Designing an antibody against flagellar protein FliS

The target is the bacterial flagellar protein FliS: MSQTYYEENPAELDRWLRRCDEVLALLDCALRGCHTRSHPVVQESLRESMQCLELASEDIAGRVLGILDFCITESEQGRFDEAAEALADLKESWTEAIASIRRDRNRAANFN

The starting antibody Fv, with each chain numbered sequentially, is: VH: EVQLVESGGGLVQPGGSLRLSCAASGYFIFLLDMNWVRQAPGKGLEWMGWINTLFEVMIYADSVKGRFTFSLDTSKSTAYLQMNSLRAEDTAVYYCARGRGKYGFDYWGQGTLVTVSS VL: DIQMTQSPSSLSASVGDRVTITCKASQNINSYLAWYQQKPGKAPKALIYSASNLQSGVPYRFSGSGSGTDFTLTISSLQPEDFATYYCQQLNSFPRTFGQGTKVEIK

Co-folded model of the target and the binder:
């Protein structure tokens, strides 16, 4: 039930997964910005990731955008370690979620 | 400070239903995953399932799939475990635990006891 | 599913002893293994993540080692507060299975 949008539109799911990969790459860029203590790199990377964002629900979108905005704000204030921790947690959570979704899609394809 | 508090345990007859809650505080519940783990009296730990709290993706252990349902209310910072068609072998202390992907469960609640008995 | 087998199931040791607990995975889990301590009537407490990384606030007498399928938890000098049951858990894949536990009793 919570996966209906993935099950009904296989081509849209594949496109969404590619968008997720693009977002994750930009989160990596932002993490490098935190490690080099560069607010402009963090801000640019995360704002670009917001443009790539394509989420099925406004509630989920609000959670992600809120975390990204928090990280931009923390990096502006010089709190790069706090931004990095949140970005690393977000990246790990996102990676595990899409890995699970890919696994379920592969099982469905193999049965058909 | 991070804190997880389970509630909702009690005595229930076989075939019955019960809903457990896991209230989280001290962090944003949607940032890190949530796990349910149970421990039957005198036995070891059994992983029951995982909630990706960001996208609300769920994975269930085979032993509970189809009978148990996870849900999340981020506005209340609370995860739920709906248990249906309960059996005697479901008697256990039920824990919620915060996970960091492949790096383990760093905070656990105190547990809530569920007893399934005639 | 990946089975996690702990050895021994229980042991008795004196304060000051070096204690070694092993955990074997039925398949390669890389280094995605955690160790937990559970005292009677209490929730588990995280000790080690990623096989060898000490959780914040855990005393340095605890250490972990191993990769692949064979892992070890070592307590270098056993203290009275270390009497507990210890569990390993693999997190390489789902289901995220626990070992059966090792009970450490202090003489």
């Amino acid at each position: 039930m919570s996966q209906t949008y993935y099950e009904e539109n296989p081509a849209e799911l594949d496109r969404w997964l590619r968008r997720c990969d693009e977002v994750l790459a930009l989160l990596d860029c932002a993490l490098r910005g935190c490690h080099t203590r560069s607010h402009p790199v963090v801000q640019e990377s995360l704002r670009e990731s917001m443009q790539c964002l394509e989420l099925a629900s406004e509630d989920i979108a609000g959670r992600v955008l809120g975390i990204l905005d928090f990280c931009i704000t923390e990096s502006e204030q010089g709190r790069f370690d706090e931004a990095a921790e949140a970005l690393a947690d977000l990246k790990e959570s996102w990676t595990e979620a899409i890995a699970s979704i890919r696994r379920d899609r592969n099982r469905a394809a193999n049965f058909n | 400070e991070v804190q997880l508090v389970e509630s909702g345990g009690g005595l229930v007859q076989p075939g019955g239903s019960l809903r457990l809650s896991c209230a989280a505080s001290g962090y944003f519940i949607f940032l890190l995953d949530m796990n349910w783990v149970r421990q039957a009296p005198g036995k070891g730990l059994e992983w029951m399932g995982w909630i990706n709290t960001l996208f609300e993706v769920m994975i269930y252990a085979d032993s509970v799939k189809g009978r148990f349902t996870f849900s999340l209310d981020t506005s209340k910072s609370t995860a739920y475990l709906q248990m249906n068609s309960l059996r005697a072998e479901d008697t256990a202390v039920y824990y919620c635990a915060r996970g960091r992907g492949k790096y383990g469960f760093d905070y656990w609640g105190q547990g809530t006891l569920v007893t399934v008995s005639s | 599913d990946i089975q996690m087998t702990q050895s021994p199931s229980s042991l008795s040791a004196s304060v000051g002893d070096r204690v070694t607990i092993t955990c074997k995975a039925s398949q390669n889990i890389n280094s995605y293994l955690a160790w937990y301590q559970q005292k009677p009537g209490k929730a588990p407490k995280a000790l080690i993540y990623s096989a060898s990384n000490l959780q914040s606030g855990v005393p340095y007498r605890f250490s972990g080692s191993g990769s692949g399928t064979d892992f070890t938890l070592t307590i270098s000098s056993l203290q009275p507060e270390d009497f507990a049951t210890y569990y390993c858990q693999q997190l390489n894949s789902f289901p995220r299975t626990f070992g059966q536990g090792t009970k450490v009793e202090i003489k």

Every structure and outcome here is computed, and none is measured in an experiment.

The first variant, VH E56D in CDR-H2, scores above the starting design. Both Glu and Asp form a salt bridge with Arg63 of FliS. The shorter Asp also sits near the like charge of the target's Asp59, and VH Phe55 loses touch with the target's Leu55, so the contacts do not explain the gain. This variant becomes the baseline.

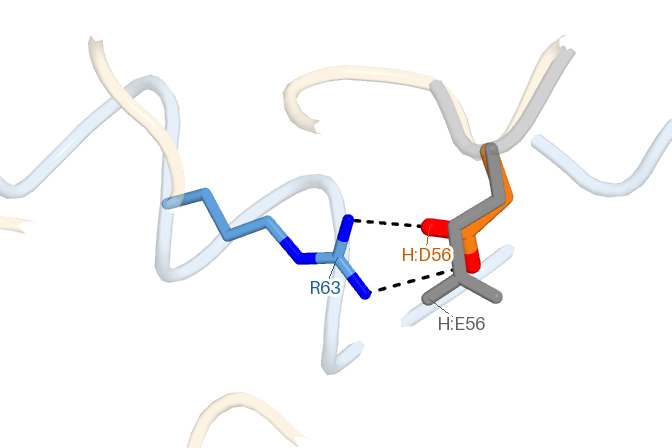
VH E56D beside FliS Arg63, with the old side chain in gray, the new one in orange and target residues in blue. In every panel, a dashed line is a polar contact in that particular model; the description keeps to bonds found in a majority of the models.

Combining VH F30M, VH F55Y and VL F94L is strongly disfavored by the calculation. In the baseline, VH Phe30 rests against FliS Arg63 and Ile67, while VL Phe94 only grazes Glu96. VH Phe55 nestles among the target's Trp16, Ile60, Trp94 and Ala97. The variant has no reliable docked position, and the loss cannot be assigned to one swap.

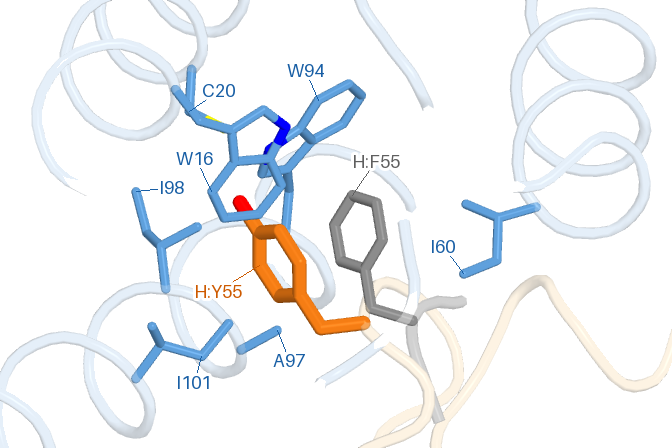
VH F55Y overlaid on the baseline pose, among FliS residues including Trp16, Ile60, Trp94 and Ala97.

VH F28Y, F55Y and G101Y together make a much poorer predicted binder, again without a convincing placement. Phe28 and Gly101 have only glancing baseline contacts, with FliS Phe70 and Glu92 respectively. F55Y recurs here, and its hydroxyl may be unwelcome in a nonpolar pocket, but the other two swaps could also be responsible.

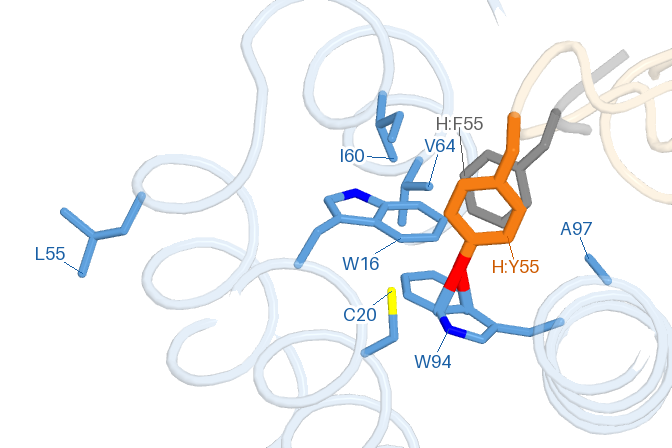
VH F55Y with FliS residues including Trp16, Ile60, Trp94 and Ala97.

The trio VH F30I, I59L and G101L scores far below the baseline. It removes the aromatic ring lying on FliS Arg63 and Ile67, reshapes a residue that skims Ser100, and adds bulk near Glu92. No dependable complex emerges to show which change matters.

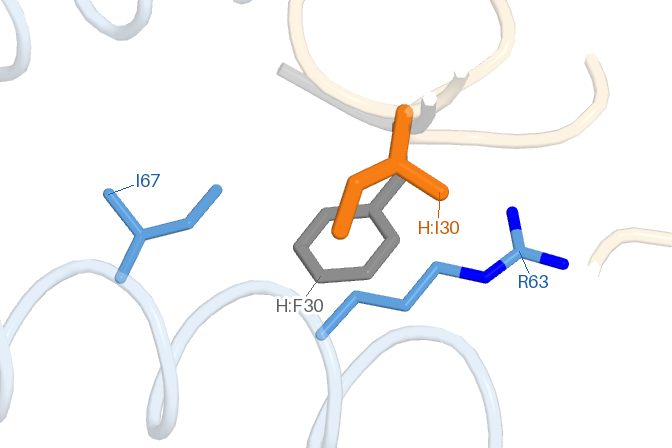
VH F30I next to FliS Arg63 and Ile67.

On its own, VH N52Q is predicted to be very damaging. Asn52, in CDR-H2, hydrogen bonds to both the backbone and side chain of FliS Ser93 and leans on Ala97. Gln offers the same amide one carbon farther out, yet the docking becomes uncertain. These bonds probably need a precise reach.

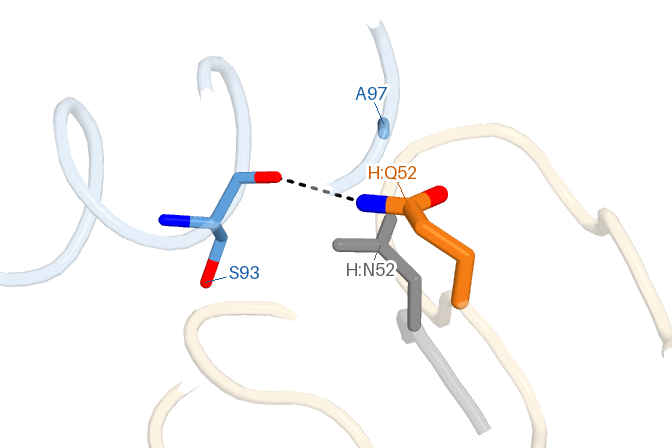
VH N52Q near FliS Ser93 and Ala97.

VH L32Y, in CDR-H1, is heavily disfavored against this baseline. Leu32 lies against FliS Asp89, and with the larger Tyr the antibody has no trustworthy pose. The contacts offer no clear reason.

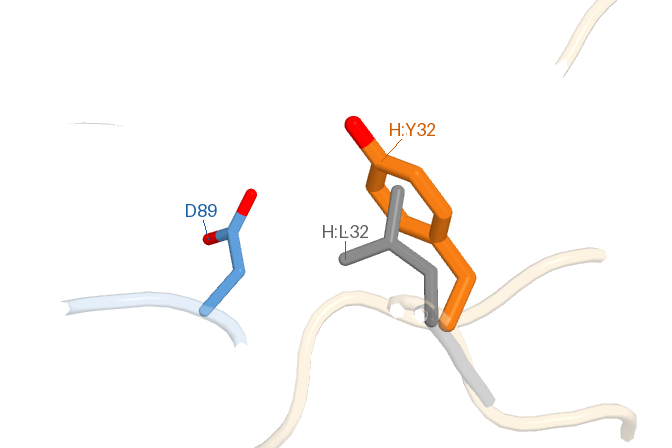
VH L32Y beside FliS Asp89.

The more conservative VH L32I is a poorer predicted binder, though the drop is smaller. Ile makes no consistent contact with the target, giving up the packing on Asp89. Elsewhere, VH Leu54 picks up FliS Ser93 and VH Thr74 loses Arg63. Branching close to the backbone may fit this spot less well.

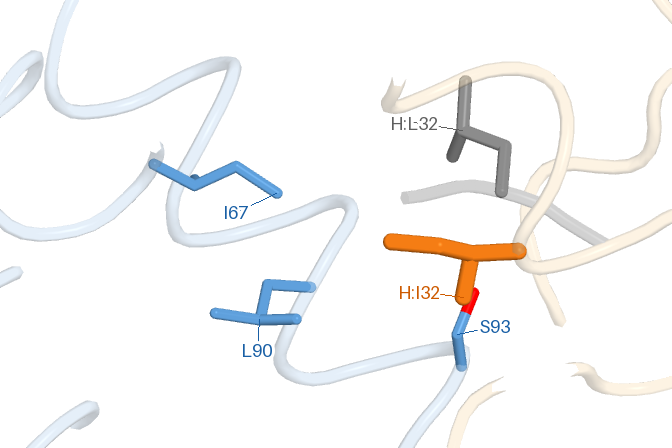
VH L32I with FliS Ile67, Leu90 and Ser93, the old binder overlaid on the new pose.

With VH N52S, the design falls far below the baseline and cannot be placed with confidence. Ser can hydrogen bond, but it is shorter than Asn and lacks the amide that engages FliS Ser93. Taken with N52Q, this suggests that both length and polar group matter.

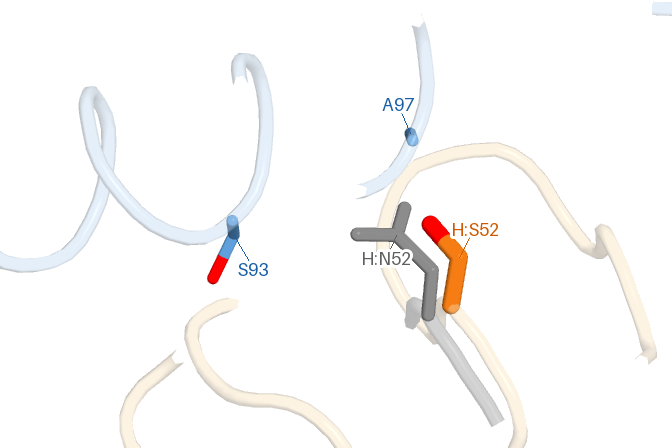
VH N52S near FliS Ser93 and Ala97.

VH F55H is predicted to be severely harmful, leaving the binding position unresolved. His keeps a flat ring, but a smaller and more polar one. Because this swap comes alone, it is the best evidence that the pocket formed by FliS Trp16, Ile60, Trp94 and Ala97 prefers a hydrophobic occupant.

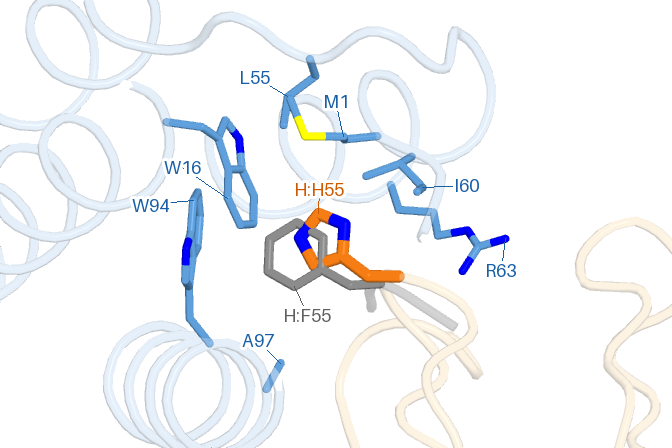
VH F55H overlaid on the baseline pose, with FliS residues including Trp16, Ile60, Trp94 and Ala97.

In CDR-L3, VL R96L gives a far poorer predicted binder. Arg96 forms a salt bridge with FliS Glu96, which neutral Leu cannot do, and no credible pose remains. That charge pair appears to be the light chain's main contribution.

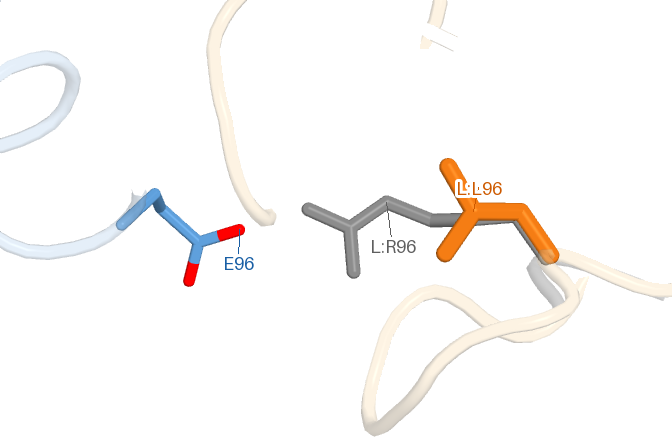
VL R96L overlaid on the baseline pose, next to FliS Glu96.

The calculation strongly disfavors VH D56W. Trp removes the repulsion from FliS Asp59, but it also gives up the salt bridge to Arg63 and adds a bulky ring. The docking is no longer reliable. Since both Glu and Asp support a pose, a compact acidic group probably suits this position.

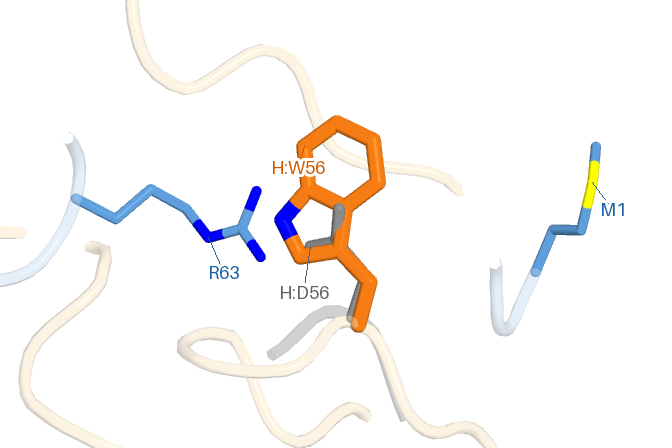
VH D56W with FliS Met1 and Arg63.

VH Y103R, in CDR-H3, is predicted to be advantageous. Tyr103 has no lasting contact with the target, whereas Arg forms a salt bridge with FliS Asp89. Its long, positive side chain seems well matched to a helix face lined by Glu85, Asp89 and Glu92. The baseline now carries E56D and Y103R.

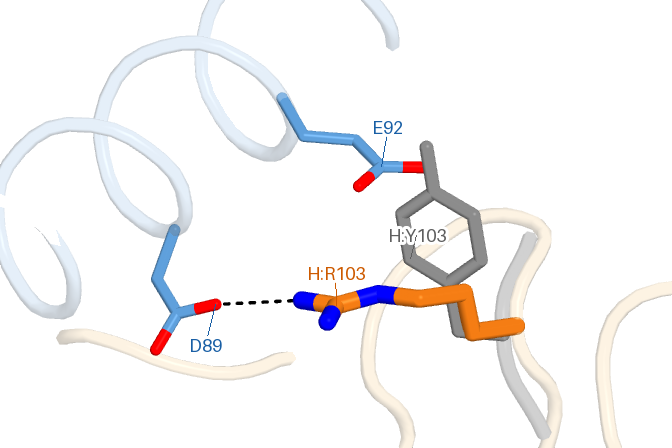
VH Y103R beside FliS Asp89 and Glu92.

Making VH F30Y, L54H and G101N together puts the design far below the new baseline. Tyr30 keeps the contact with FliS Arg63 and adds Ile67. Asn101 hydrogen bonds to the backbone of Asp89 and packs against Glu92 and Ser93. His54 retains Leu90 and gains Ile67 and a hydrogen bond to Ser93, but loses Val64, Trp94 and the backbone bond to Arg63.

Elsewhere, VH Leu31 lets go of the target's Ala86 and Asp89, and VH Phe28 leaves Phe70, while VH Val57 gains Ala97. The new polar bonds may not repay the lost hydrophobic packing, although no swap is isolated.

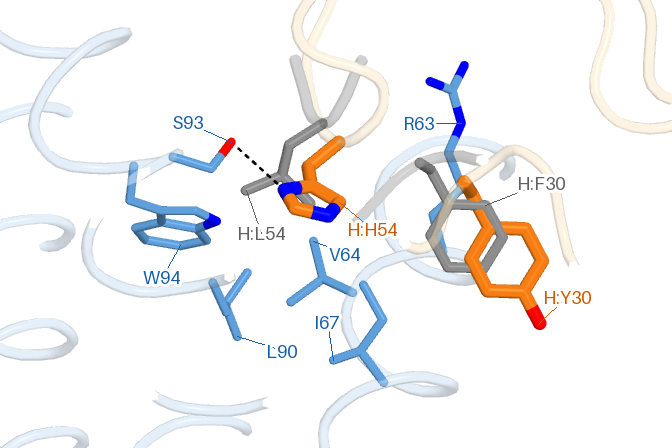
VH L54H and F30Y with FliS Arg63, Val64, Ile67, Leu90, Ser93 and Trp94.

VH L32Y, now tried with Arg103 present, is predicted to be tolerated, scoring about level with the baseline. Tyr only brushes FliS Asp89, and VH Phe28 shifts from the target's Phe70 to Ile67. The swap is not kept. The contrast with its earlier result suggests that Arg103 steadies the interface enough to accommodate it.

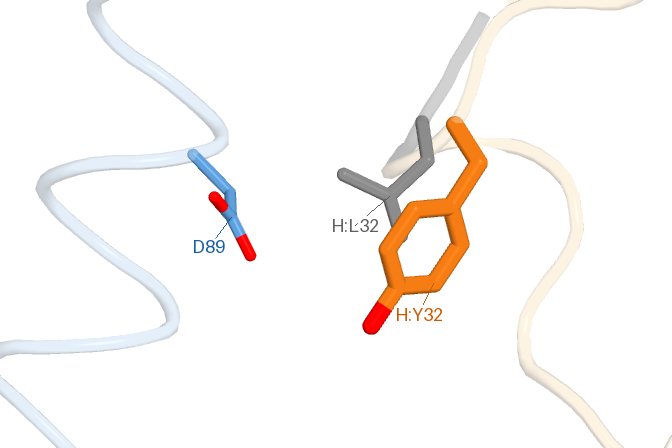
VH L32Y near FliS Asp89.

VH F28N and L32Y with VL S93D yield a better predicted binder. Tyr32 now both packs against FliS Asp89 and hydrogen bonds to it. Asn28 gives up the packing on Phe70 and just grazes Ile67, while VL position 93 has no stable target contact before or after. L32Y alone makes no difference on this baseline, so the gain appears to need at least one of its companions. All three swaps join the baseline.

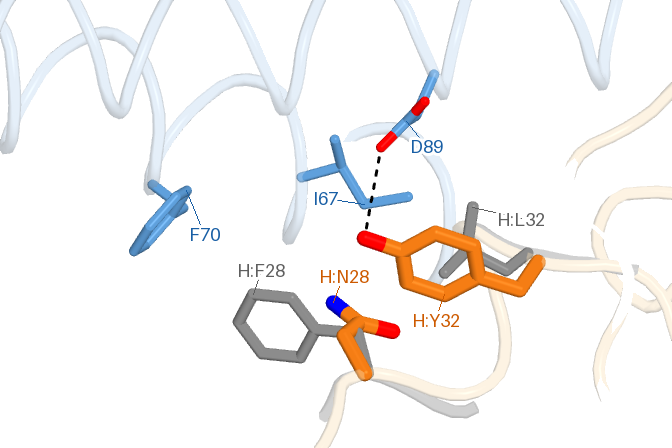
VH L32Y and F28N with FliS Ile67, Phe70 and Asp89.

VL N92Y is predicted to be harmless, with no real change either way. Neither Asn nor Tyr at this CDR-L3 position holds a contact with FliS, which probably explains the indifference. The baseline keeps Asn92.

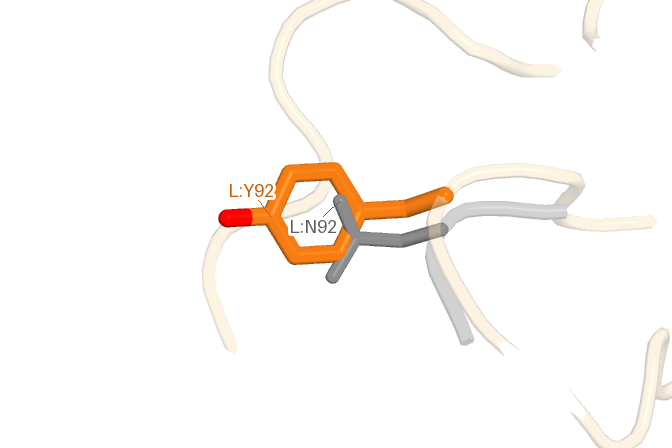
VL N92Y, with no target residue close enough to be drawn.

The best design overall carries VH F28N, L32Y, E56D and Y103R with VL S93D. It scores far above the starting design and has a confidently predicted interface.

Its sequence is: VH: EVQLVESGGGLVQPGGSLRLSCAASGYNIFLYDMNWVRQAPGKGLEWMGWINTLFDVMIYADSVKGRFTFSLDTSKSTAYLQMNSLRAEDTAVYYCARGRGKRGFDYWGQGTLVTVSS VL: DIQMTQSPSSLSASVGDRVTITCKASQNINSYLAWYQQKPGKAPKALIYSASNLQSGVPYRFSGSGSGTDFTLTISSLQPEDFATYYCQQLNDFPRTFGQGTKVEIK

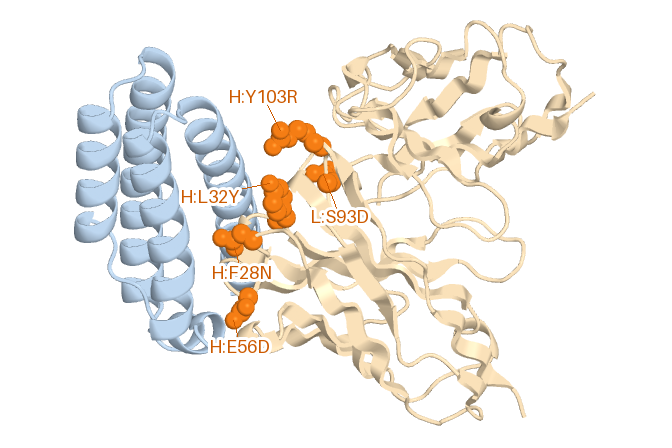
The final complex, with FliS in pale blue, the antibody in pale orange and side chains that differ from the start as orange spheres.

The predictions favor a binder that meets the FliS helices with a hydrophobic core and matching charges around it. VH Phe55 fills the pocket of Trp16, Ile60, Trp94 and Ala97, and VH Leu54 covers Val64, Leu90 and Trp94. VH Leu31 adds packing on Ile67 and Leu90, and VH Phe30 on Arg63. VH position 52 wants Asn for its hydrogen bonds to the target's Ser93.

For charge, the calculation prefers an acid at VH 56, with Asp ahead of Glu, facing FliS Arg63. The target's acidic stretch is met by arginines: VH Arg100 pairs with Glu85 and Asp89, VH Arg103 with Asp89 and Glu92 in the final model, and VL Arg96 with Glu96. Tyr at VH 32 can add a hydrogen bond to Asp89, but only in suitable surroundings.

The predictions argue against a polar ring at VH 55, a longer or shorter replacement for VH Asn52, Ile at VH 32, and removing the charge at VH 56 or VL 96. Replacing VH Phe30, Leu54 or Gly101 also deserves caution, though those swaps appear only in disfavored combinations and their individual effects remain unknown.